# Minibinder interface with FlhE

The target is the flagellar protein FlhE from Enterobacterales.

Target sequence: MIRKIIPTLAALLLPYTSQAATPGSWSKESAGGHVSVGRQLMLGQPLHAPESVPRTARATRIQWHISLLTTTLPPNLQIKLCHASACRQLDGLSGKFTPDPSWPANGSYYFIYSVATIGQLRPPLRVVNNGITVNYH

Starting binder sequence: EEEEEEEEEETYYVRMNYEGDYPTIKEIIKILRAYFGDDVEITHLSSSGYTSSFKVTRRVKKEEEEEQ

A model of the two together, with the target as the first chain:
């Protein structure tokens, strides 16, 4: 005579599904640089996604922040965040946006700065730090 | 007179400063094309001391204006 335990199905309703996307997040920061002359571009150091980010992952939200040496913004400051084939103009020194669905989560991102003023910048634009946080799935 | 409407060129000099990882010239050119668009000519000028310089030229044409 045996206690027959009928199936333990309760724990099996977790579908072991390979959800097509595995959500995640990464952040990187680097020193920026400086611009002394208007209409010259400054390209920041690359912000590399970690190797653990899948090549098929797509960025779903990007947050950025920028620290300047001074609190005074030069007039006509233009800031873009770029990935290999696309750029997005950023408004202000911090914020967030939903990227185009084609933006990958892997690879490298770059800040590009310029000031559309002719001649020497007084004071120079000095970017002490810039960084992004990329959410992906 | 001297009206032969001339093509105008917009020229930008790109200077990149960084420490540590250094993108290849080809990577930088791809980024510059994404920044400026496909209608530019990009020439690598020099690389020195963690600085790379490029000349980017776009012709501002008036093709939509006339056909003389």
């Amino acid at each position: 005579m045996i206690r027959k335990i009928i199936p333990t199905l309760a724990a099996l309703l977790l579908p072991y599904t390979s959800q097509a996307a595995t959500p995640g997040s990464w952040s990187k920061e680097s020193a920026g640089g400086h611009v002394s002359v208007g209409r010259q571009l400054m390209l920041g150091q690359p912000l590399h996604a970690p190797e653990s980010v899948p090549r098929t992952a797509r960025a779903t939200r990007i947050q950025w922040h920028i620290s300047l040496l001074t609190t005074t913004l030069p007039p006509n400051l233009q800031i873009k965040l770029c990935h290999a084939s696309a750029c997005r103009q950023l408004d202000g020194l911090s914020g967030k946006f939903t990227p185009d669905p084609s933006w990958p989560a892997n690879g490298s991102y770059y800040f590009i700065y310029s000031v559309a003023t002719i001649g020497q910048l007084r004071p120079p634009l000095r970017v002490v730090n810039n960084g992004i946080t990329v959410n992906y799935h | 007179e001297e009206e032969e409407e001339e093509e105008e060129e917009e020229t930008y000099y790109v200077r990149m400063n960084y420490e540590g990882d250094y993108p290849t010239i080809k990577e930088i050119i791809k980024i510059l094309r994404a920044y400026f668009g496909d209608d530019v000519e990009i020439t690598h000028l020099s690389s020195s001391g963690y600085t790379s310089s490029f000349k980017v030229t776009r012709r501002v044409k008036k093709e939509e204006e006339e056909e003389q």

All structures and binding outcomes here are computational estimates, and none has been measured.

## First strand and the following loop

The first mutant is N17Q, which lengthens a binder loop residue that only grazes target H34 and L43. Predicted affinity after N17Q stands level with that of the starting design, which remains the parent sequence. Q17 still brushes target H34, and binder Y35 gains a hydrogen bond to target S114. The longer amide appears to find no useful partner of its own.

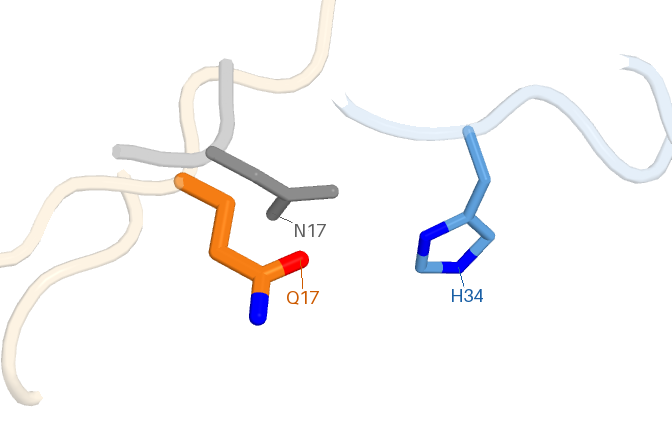
N17Q near target H34, with the old side chain in gray, the new one in orange and the target in blue. Dashes in these pictures mark polar contacts in a single prediction; only those that persist from model to model count as bonds in the text.

R15I falls on the binder's first strand, where the arginine pairs with target L41 through its backbone. The mutant is flagged as probably tighter than the parent sequence in the prediction, and it becomes the new parent. I15 keeps that pairing, extends it to target L43 and rests against target Q40. Beta-branched residues favor strand geometry, so isoleucine may hold this edge in a better shape for pairing.

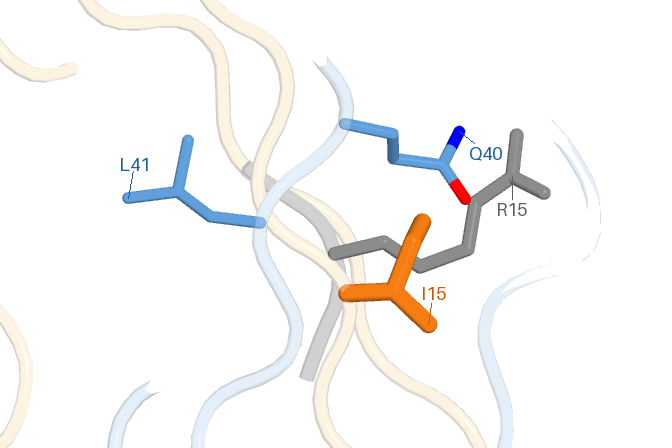
R15I beside target Q40 and L41.

Y12K+Y18A replaces two binder tyrosines: Y12 lies against target L41 from the first strand, and Y18 skims target Q45 from the loop. This variant is predicted to bind the target better, and both mutations are carried forward. The binder shifts, leaving K12 without a steady contact and A18 against target L43. Binder N17 now reaches target V35 and hydrogen-bonds to Q40, although binder Y13 and I15 lose some backbone pairing. Removing bulky rings may let the loop settle closer, but neither mutation can be credited separately.

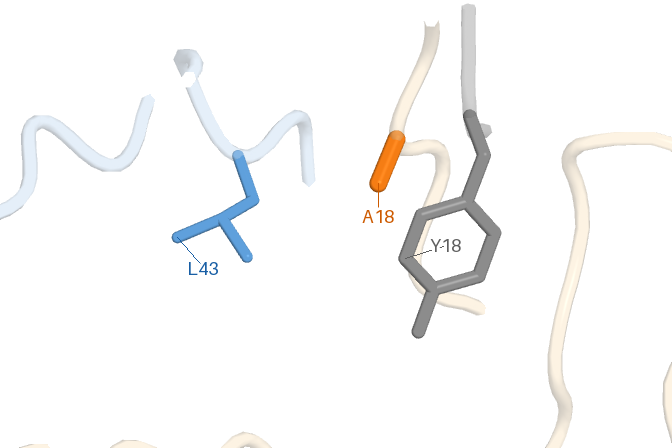
Y18A near target L43, with the old binder overlaid on the new pose.

In E19M+E27N, the binder's loop residue E19 starts out against target G33 and H34, hydrogen-bonded to both the backbone and side chain of H34. Binder E27, on the first helix, has no steady partner. Predicted affinity falls far below that of the parent sequence, which is kept. M19 makes only a backbone hydrogen bond to target Q45, N27 stays unengaged, and binder N17 leaves target V35. Methionine cannot replace a carboxylate's hydrogen bonds, which is a plausible cause, though E27N may contribute.

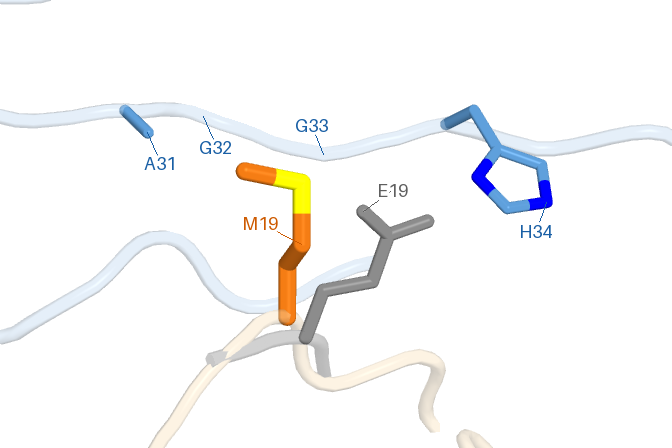
E19M beside target A31, G32, G33 and H34.

## Tail, helix and loop

E67K reverses a charge in the binder's C-terminal tail, where the glutamate makes no lasting contact with FlhE. The prediction is probably indistinguishable from that for the parent sequence, and the mutation is not kept. K67 is equally detached, while binder I31 picks up target C82. Charge this far from the interface seems to matter little.

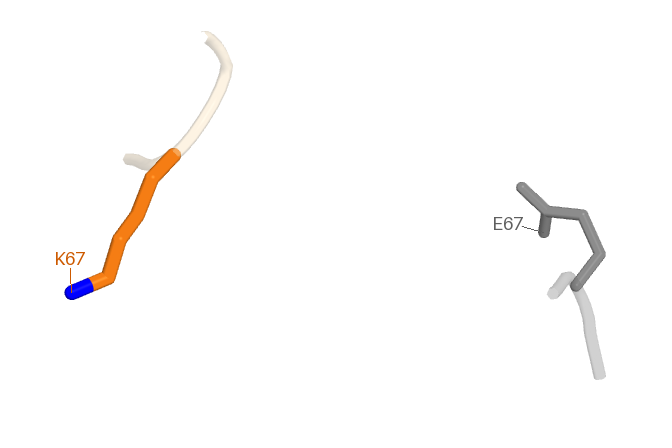
E67K with the old binder overlaid on the new pose and no target residue near enough to show.

A18I+I28P changes two binder residues facing target L43: A18 sits against it from the loop, and I28 touches it lightly from the helix. The variant is predicted to bind far worse and is dropped. I18 still meets L43, but P28 does not. Binder P23 also loses L43, and binder E19 loses its bond to the target H34 backbone while gaining one to the L43 backbone. Proline lacks the amide hydrogen a helix needs and may distort it, although the larger residue at 18 could also disturb the loop.

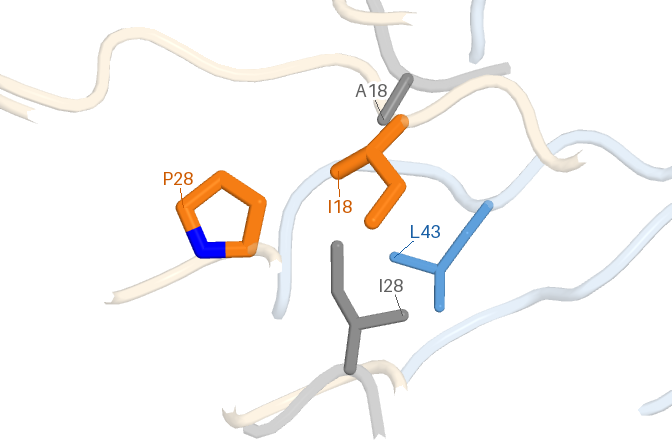
A18I+I28P around target L43.

I28L+L32I+A34K lies entirely in the binder's first helix. I28 and L32 make glancing contact with target L43 and L41, respectively, and A34 sits against target S85 and A86. Modelled affinity ends up far below that of the parent sequence, so none is kept. The pose shifts, L28 and I32 have no steady contacts, and K34 only grazes target S85, although the strand regains some backbone pairing. The leucine and isoleucine swaps preserve hydrophobicity but alter branching, which may upset the helix's fit, and lysine may be too long for the site at 34.

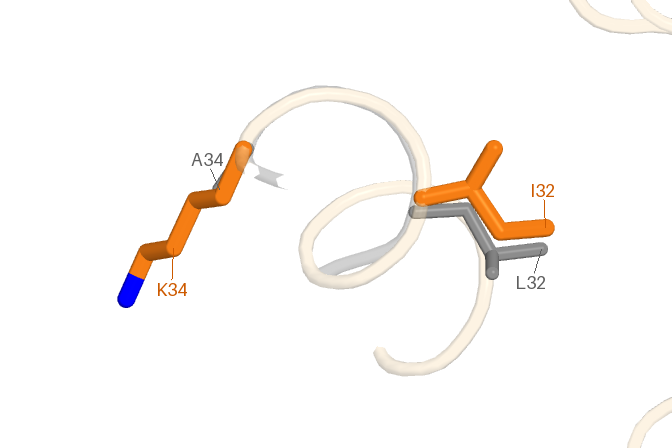
A34K and L32I with the old binder overlaid on the new pose and no target residue in range.

N17H+D21Y+A34I spans the binder's loop and helix. In this parent, N17 touches target V35 and M42 and hydrogen-bonds to Q40 and the backbones of L41 and L43. Binder D21 skims target Q45 and P46, and A34 rests on target S85 and A86. The mutant is predicted to be looser than the parent sequence and is set aside. In a shifted pose, Y21 spreads over target L43 through P46 and I34 adds target A84, but H17 merely brushes target M42 and L43. The extra packing may fail to repay the loss of the asparagine's hydrogen bonds.

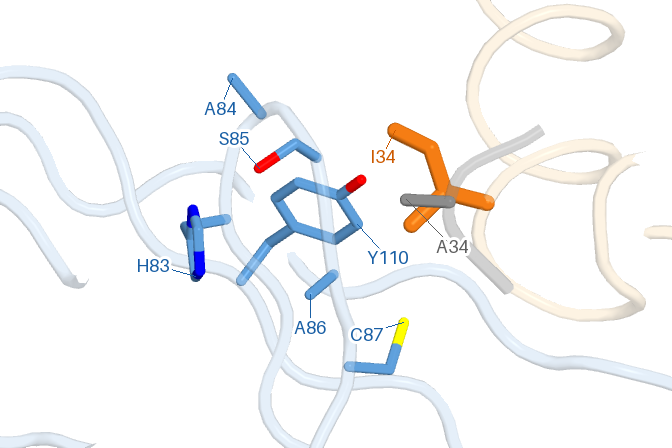
A34I beside target H83 through C87 and Y110.

E63A removes a charge from the binder's tail, at a residue with no steady target contact. This variant is expected to bind about the same, and the parent sequence is unchanged. A63 makes no contact either, consistent with a position outside the interface.

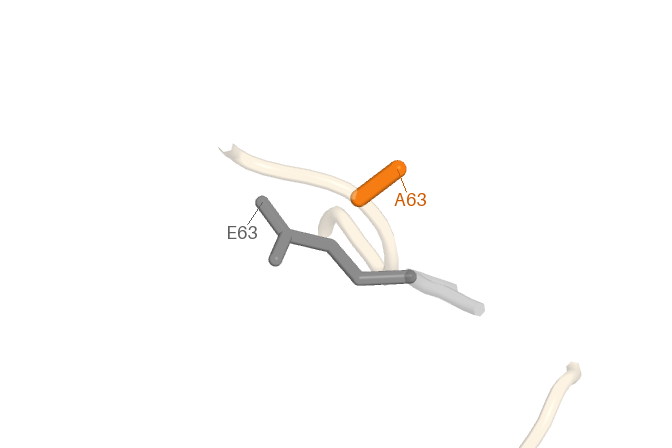
E63A, with no target residue close enough to draw.

## Strand and helix contacts

I15R+P23A+I31V restores the binder's original arginine and shrinks two other residues. I15 touches target Q40 and pairs with L41, the loop residue P23 lies on target L43 and P46, and the helix residue I31 meets target Y110. Predicted affinity stands below that of the parent sequence, which stays. R15 keeps the same contacts and V31 reaches target C82, Y110 and I112, but A23 only brushes target P46. Undoing the favorable R15I and removing the proline ring are both plausible costs, so this says little about valine at 31.

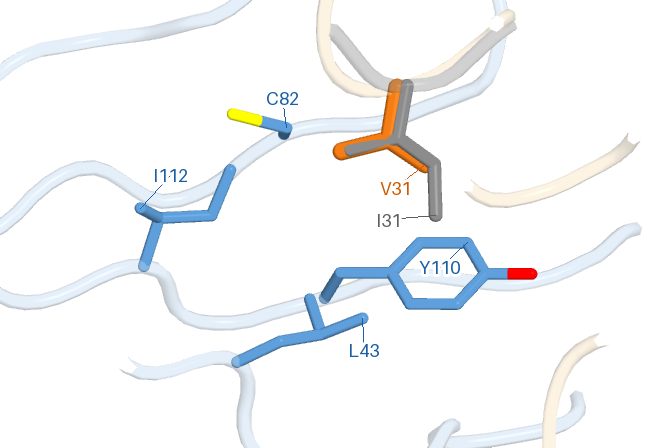
I31V among target L43, C82, Y110 and I112.

K30R changes a binder helix residue that just reaches target A84. The mutant is flagged as probably indistinguishable from the parent sequence in predicted binding and is not adopted. R30 lies more fully against A84, and binder E27 gains a hydrogen bond to target Y110. These peripheral additions seem to count for little.

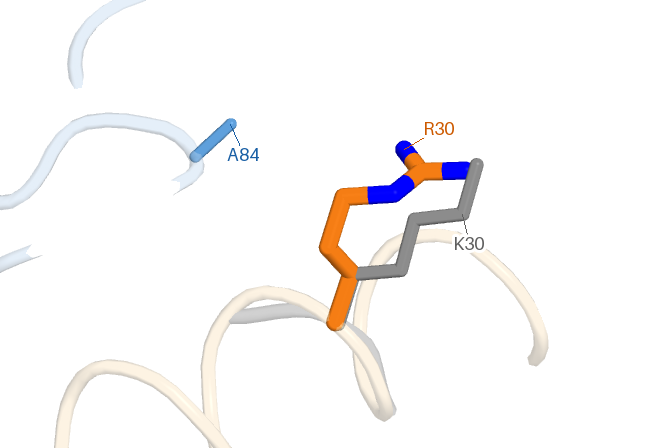
K30R beside target A84.

I15D+G20A+A34G alters the binder's strand, loop and helix. I15 contacts target Q40 and L41, G20 skims target Q45, and A34 fits against target S85 and A86. The variant is predicted to bind worse and is discarded. D15 and A20 keep their predecessors' contacts, but G34 only grazes target S85 through C87, and binder N17 loses hydrogen bonds to target Q40 and L41. Aspartate is a poor strand former and glycine a poor helix former, so either could loosen the interface.

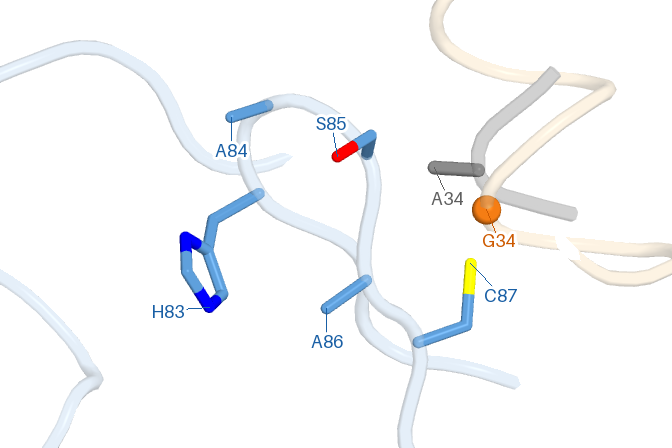
A34G beside target H83 through C87.

I31V+E63A+E65A combines a helix mutation with two in the tail. Binder I31 rests on target Y110, while neither glutamate has a steady partner. Predicted affinity rises above that of the parent sequence, and all three mutations are carried forward. V31 touches target C82 as well as Y110, and the alanines remain detached. Binder Y13 gains target Q40, and binder K12 hydrogen-bonds to the backbone of target R39 despite their like charges, while binder N17 leaves target V35 and Q40. The shorter valine may seat the helix better. E63A alone made no clear difference, but the effects of I31V and E65A cannot be separated.

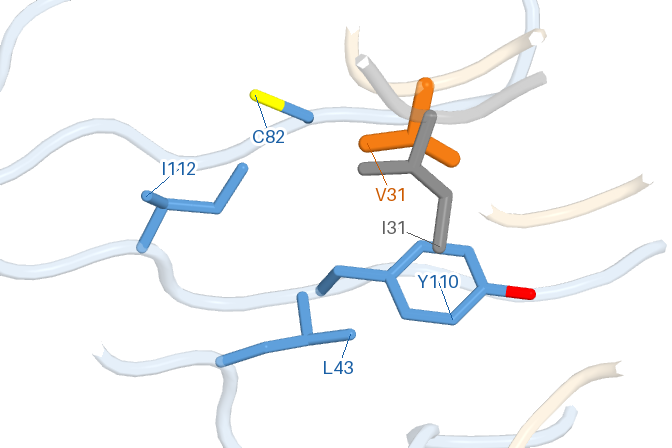
I31V among target L43, C82, Y110 and I112.

## Binder sheet and adjoining loop

E5N+Y13A+S48K changes three binder strand residues. Y13 lies against target Q40 and pairs with the L41 backbone, whereas E5 and S48 have no steady target contacts. The mutant is predicted to be far looser than the parent sequence and is dropped. A13 barely reaches target L41, N5 and K48 stay out of contact, and the binder's loop loses packing on target A31, H34 and Q45. Losing the tyrosine may destabilize the paired strand, though the other mutations could affect the fold.

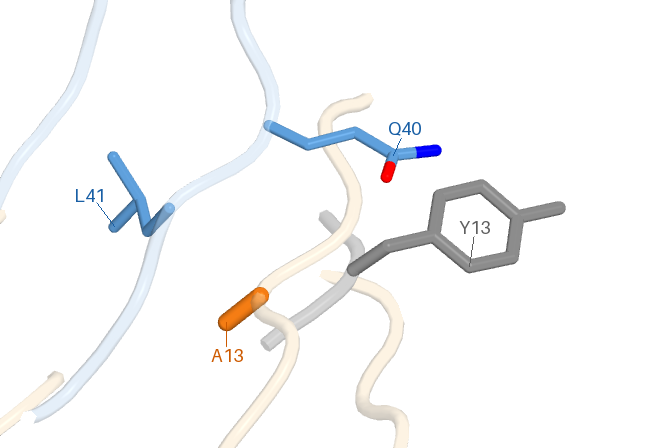
Y13A beside target Q40 and L41.

K55R+E66L changes the binder's third strand and tail, at positions with no lasting target contact. This variant is expected to bind about the same and is not kept. Neither new side chain engages FlhE, which probably explains the result, although binder P23 loses target L43.

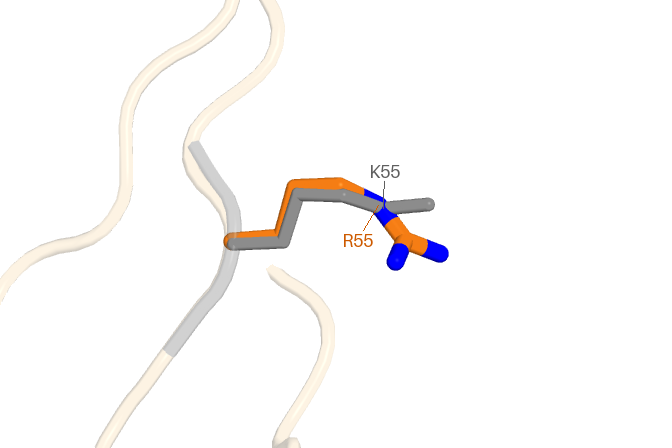
K55R, with no target residue nearby to show.

D21I+Y22F+P23A rewrites a stretch of the binder's loop. D21 skims target Q45 and P46, Y22 rests on Q45, and P23 touches target L43, P46 and Y110. Modelled affinity stands below that of the parent sequence, which is retained. The pose shifts and I21 covers target L43 through Q45, but F22 and A23 lose steady contact, and binder K12 and Y13 release target R39 and Q40. Both mutants containing P23A fare worse, suggesting that the rigid ring helps position the loop, though it is never changed alone.

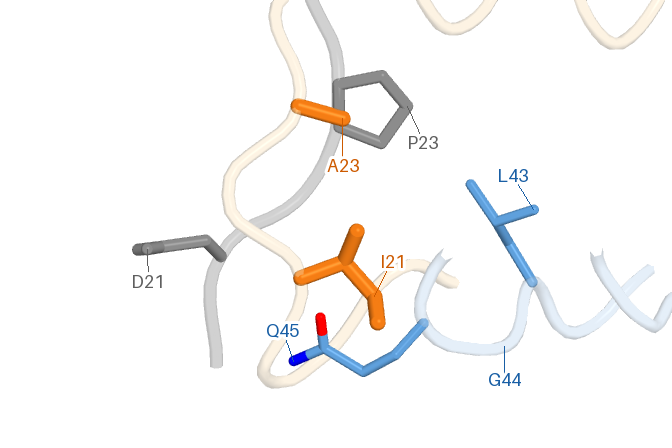
D21I and P23A near target L43, G44 and Q45, with the old binder overlaid on the new pose.

Y13A+K30R pairs two earlier mutations. Binder Y13 contacts target Q40 and the L41 backbone, and binder K30 grazes target A84. The mutant is predicted to be looser than the parent sequence and is not adopted. A13 and R30 keep those contacts, but binder I15 loses target M42 and binder N17 loses target H34. Because K30R alone was neutral on an earlier parent, Y13A is the likelier cause, perhaps because tyrosine steadies the strand and the loop beyond it.

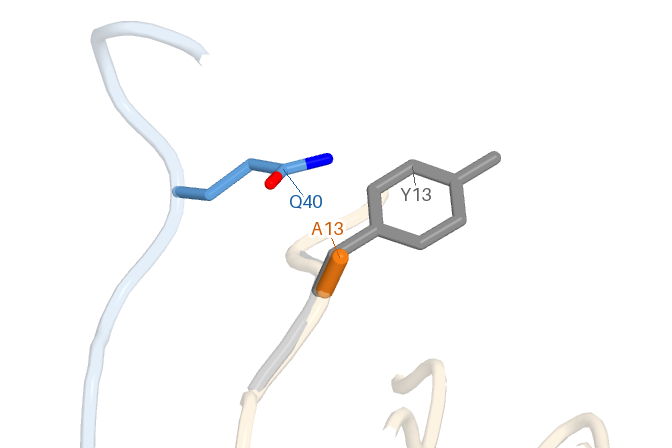
Y13A beside target Q40.

## What FlhE wants from a binder

The best design carries Y12K+R15I+Y18A+I31V+E63A+E65A. It has a confidently modelled interface and is predicted to bind far better than the starting design.

Final binder sequence: EEEEEEEEEETKYVIMNAEGDYPTIKEIIKVLRAYFGDDVEITHLSSSGYTSSFKVTRRVKKAEAEEQ

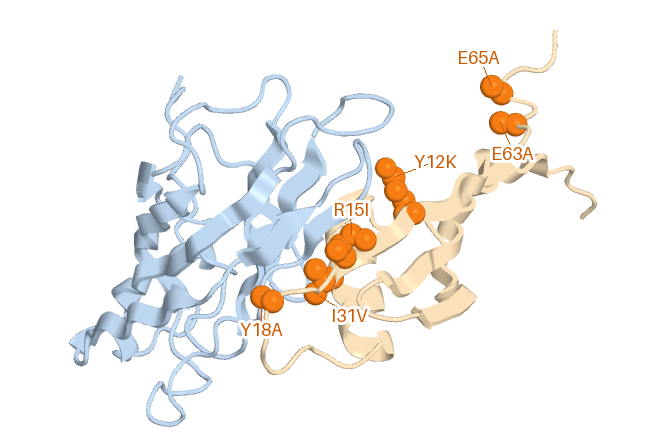
The final complex, with the target in pale blue, the binder in pale orange and the changed side chains as orange spheres.

The predictions favor a binder strand that pairs with the backbone of target L41 and L43. Strand-forming side chains suit it: tyrosine at binder position 13, valine at 14 and isoleucine at 15, which has the clearest support from a single mutation. In the loop, they favor polar residues at 17 and 19 near target H34 and Q45, a small residue at 18, and proline at 23 against target L43, P46 and Y110.

On the binder's helix, the favored arrangement is hydrophobic and compact, with I28 on target L43, V31 on C82 and Y110, and A34 on S85 and A86. Binder Y35 covers target L41, K80, C87 and I112, and binder F36 also meets L41, though neither is tested by mutation.

The predictions argue against proline within the helix, alanine at 13 or 23, bulky residues or glycine at 34, and trading the loop's hydrogen bonds for extra hydrophobic contact. Most of these cautions rest on combined mutations, so the individual causes remain uncertain. Tail mutations tested on their own make little predicted difference.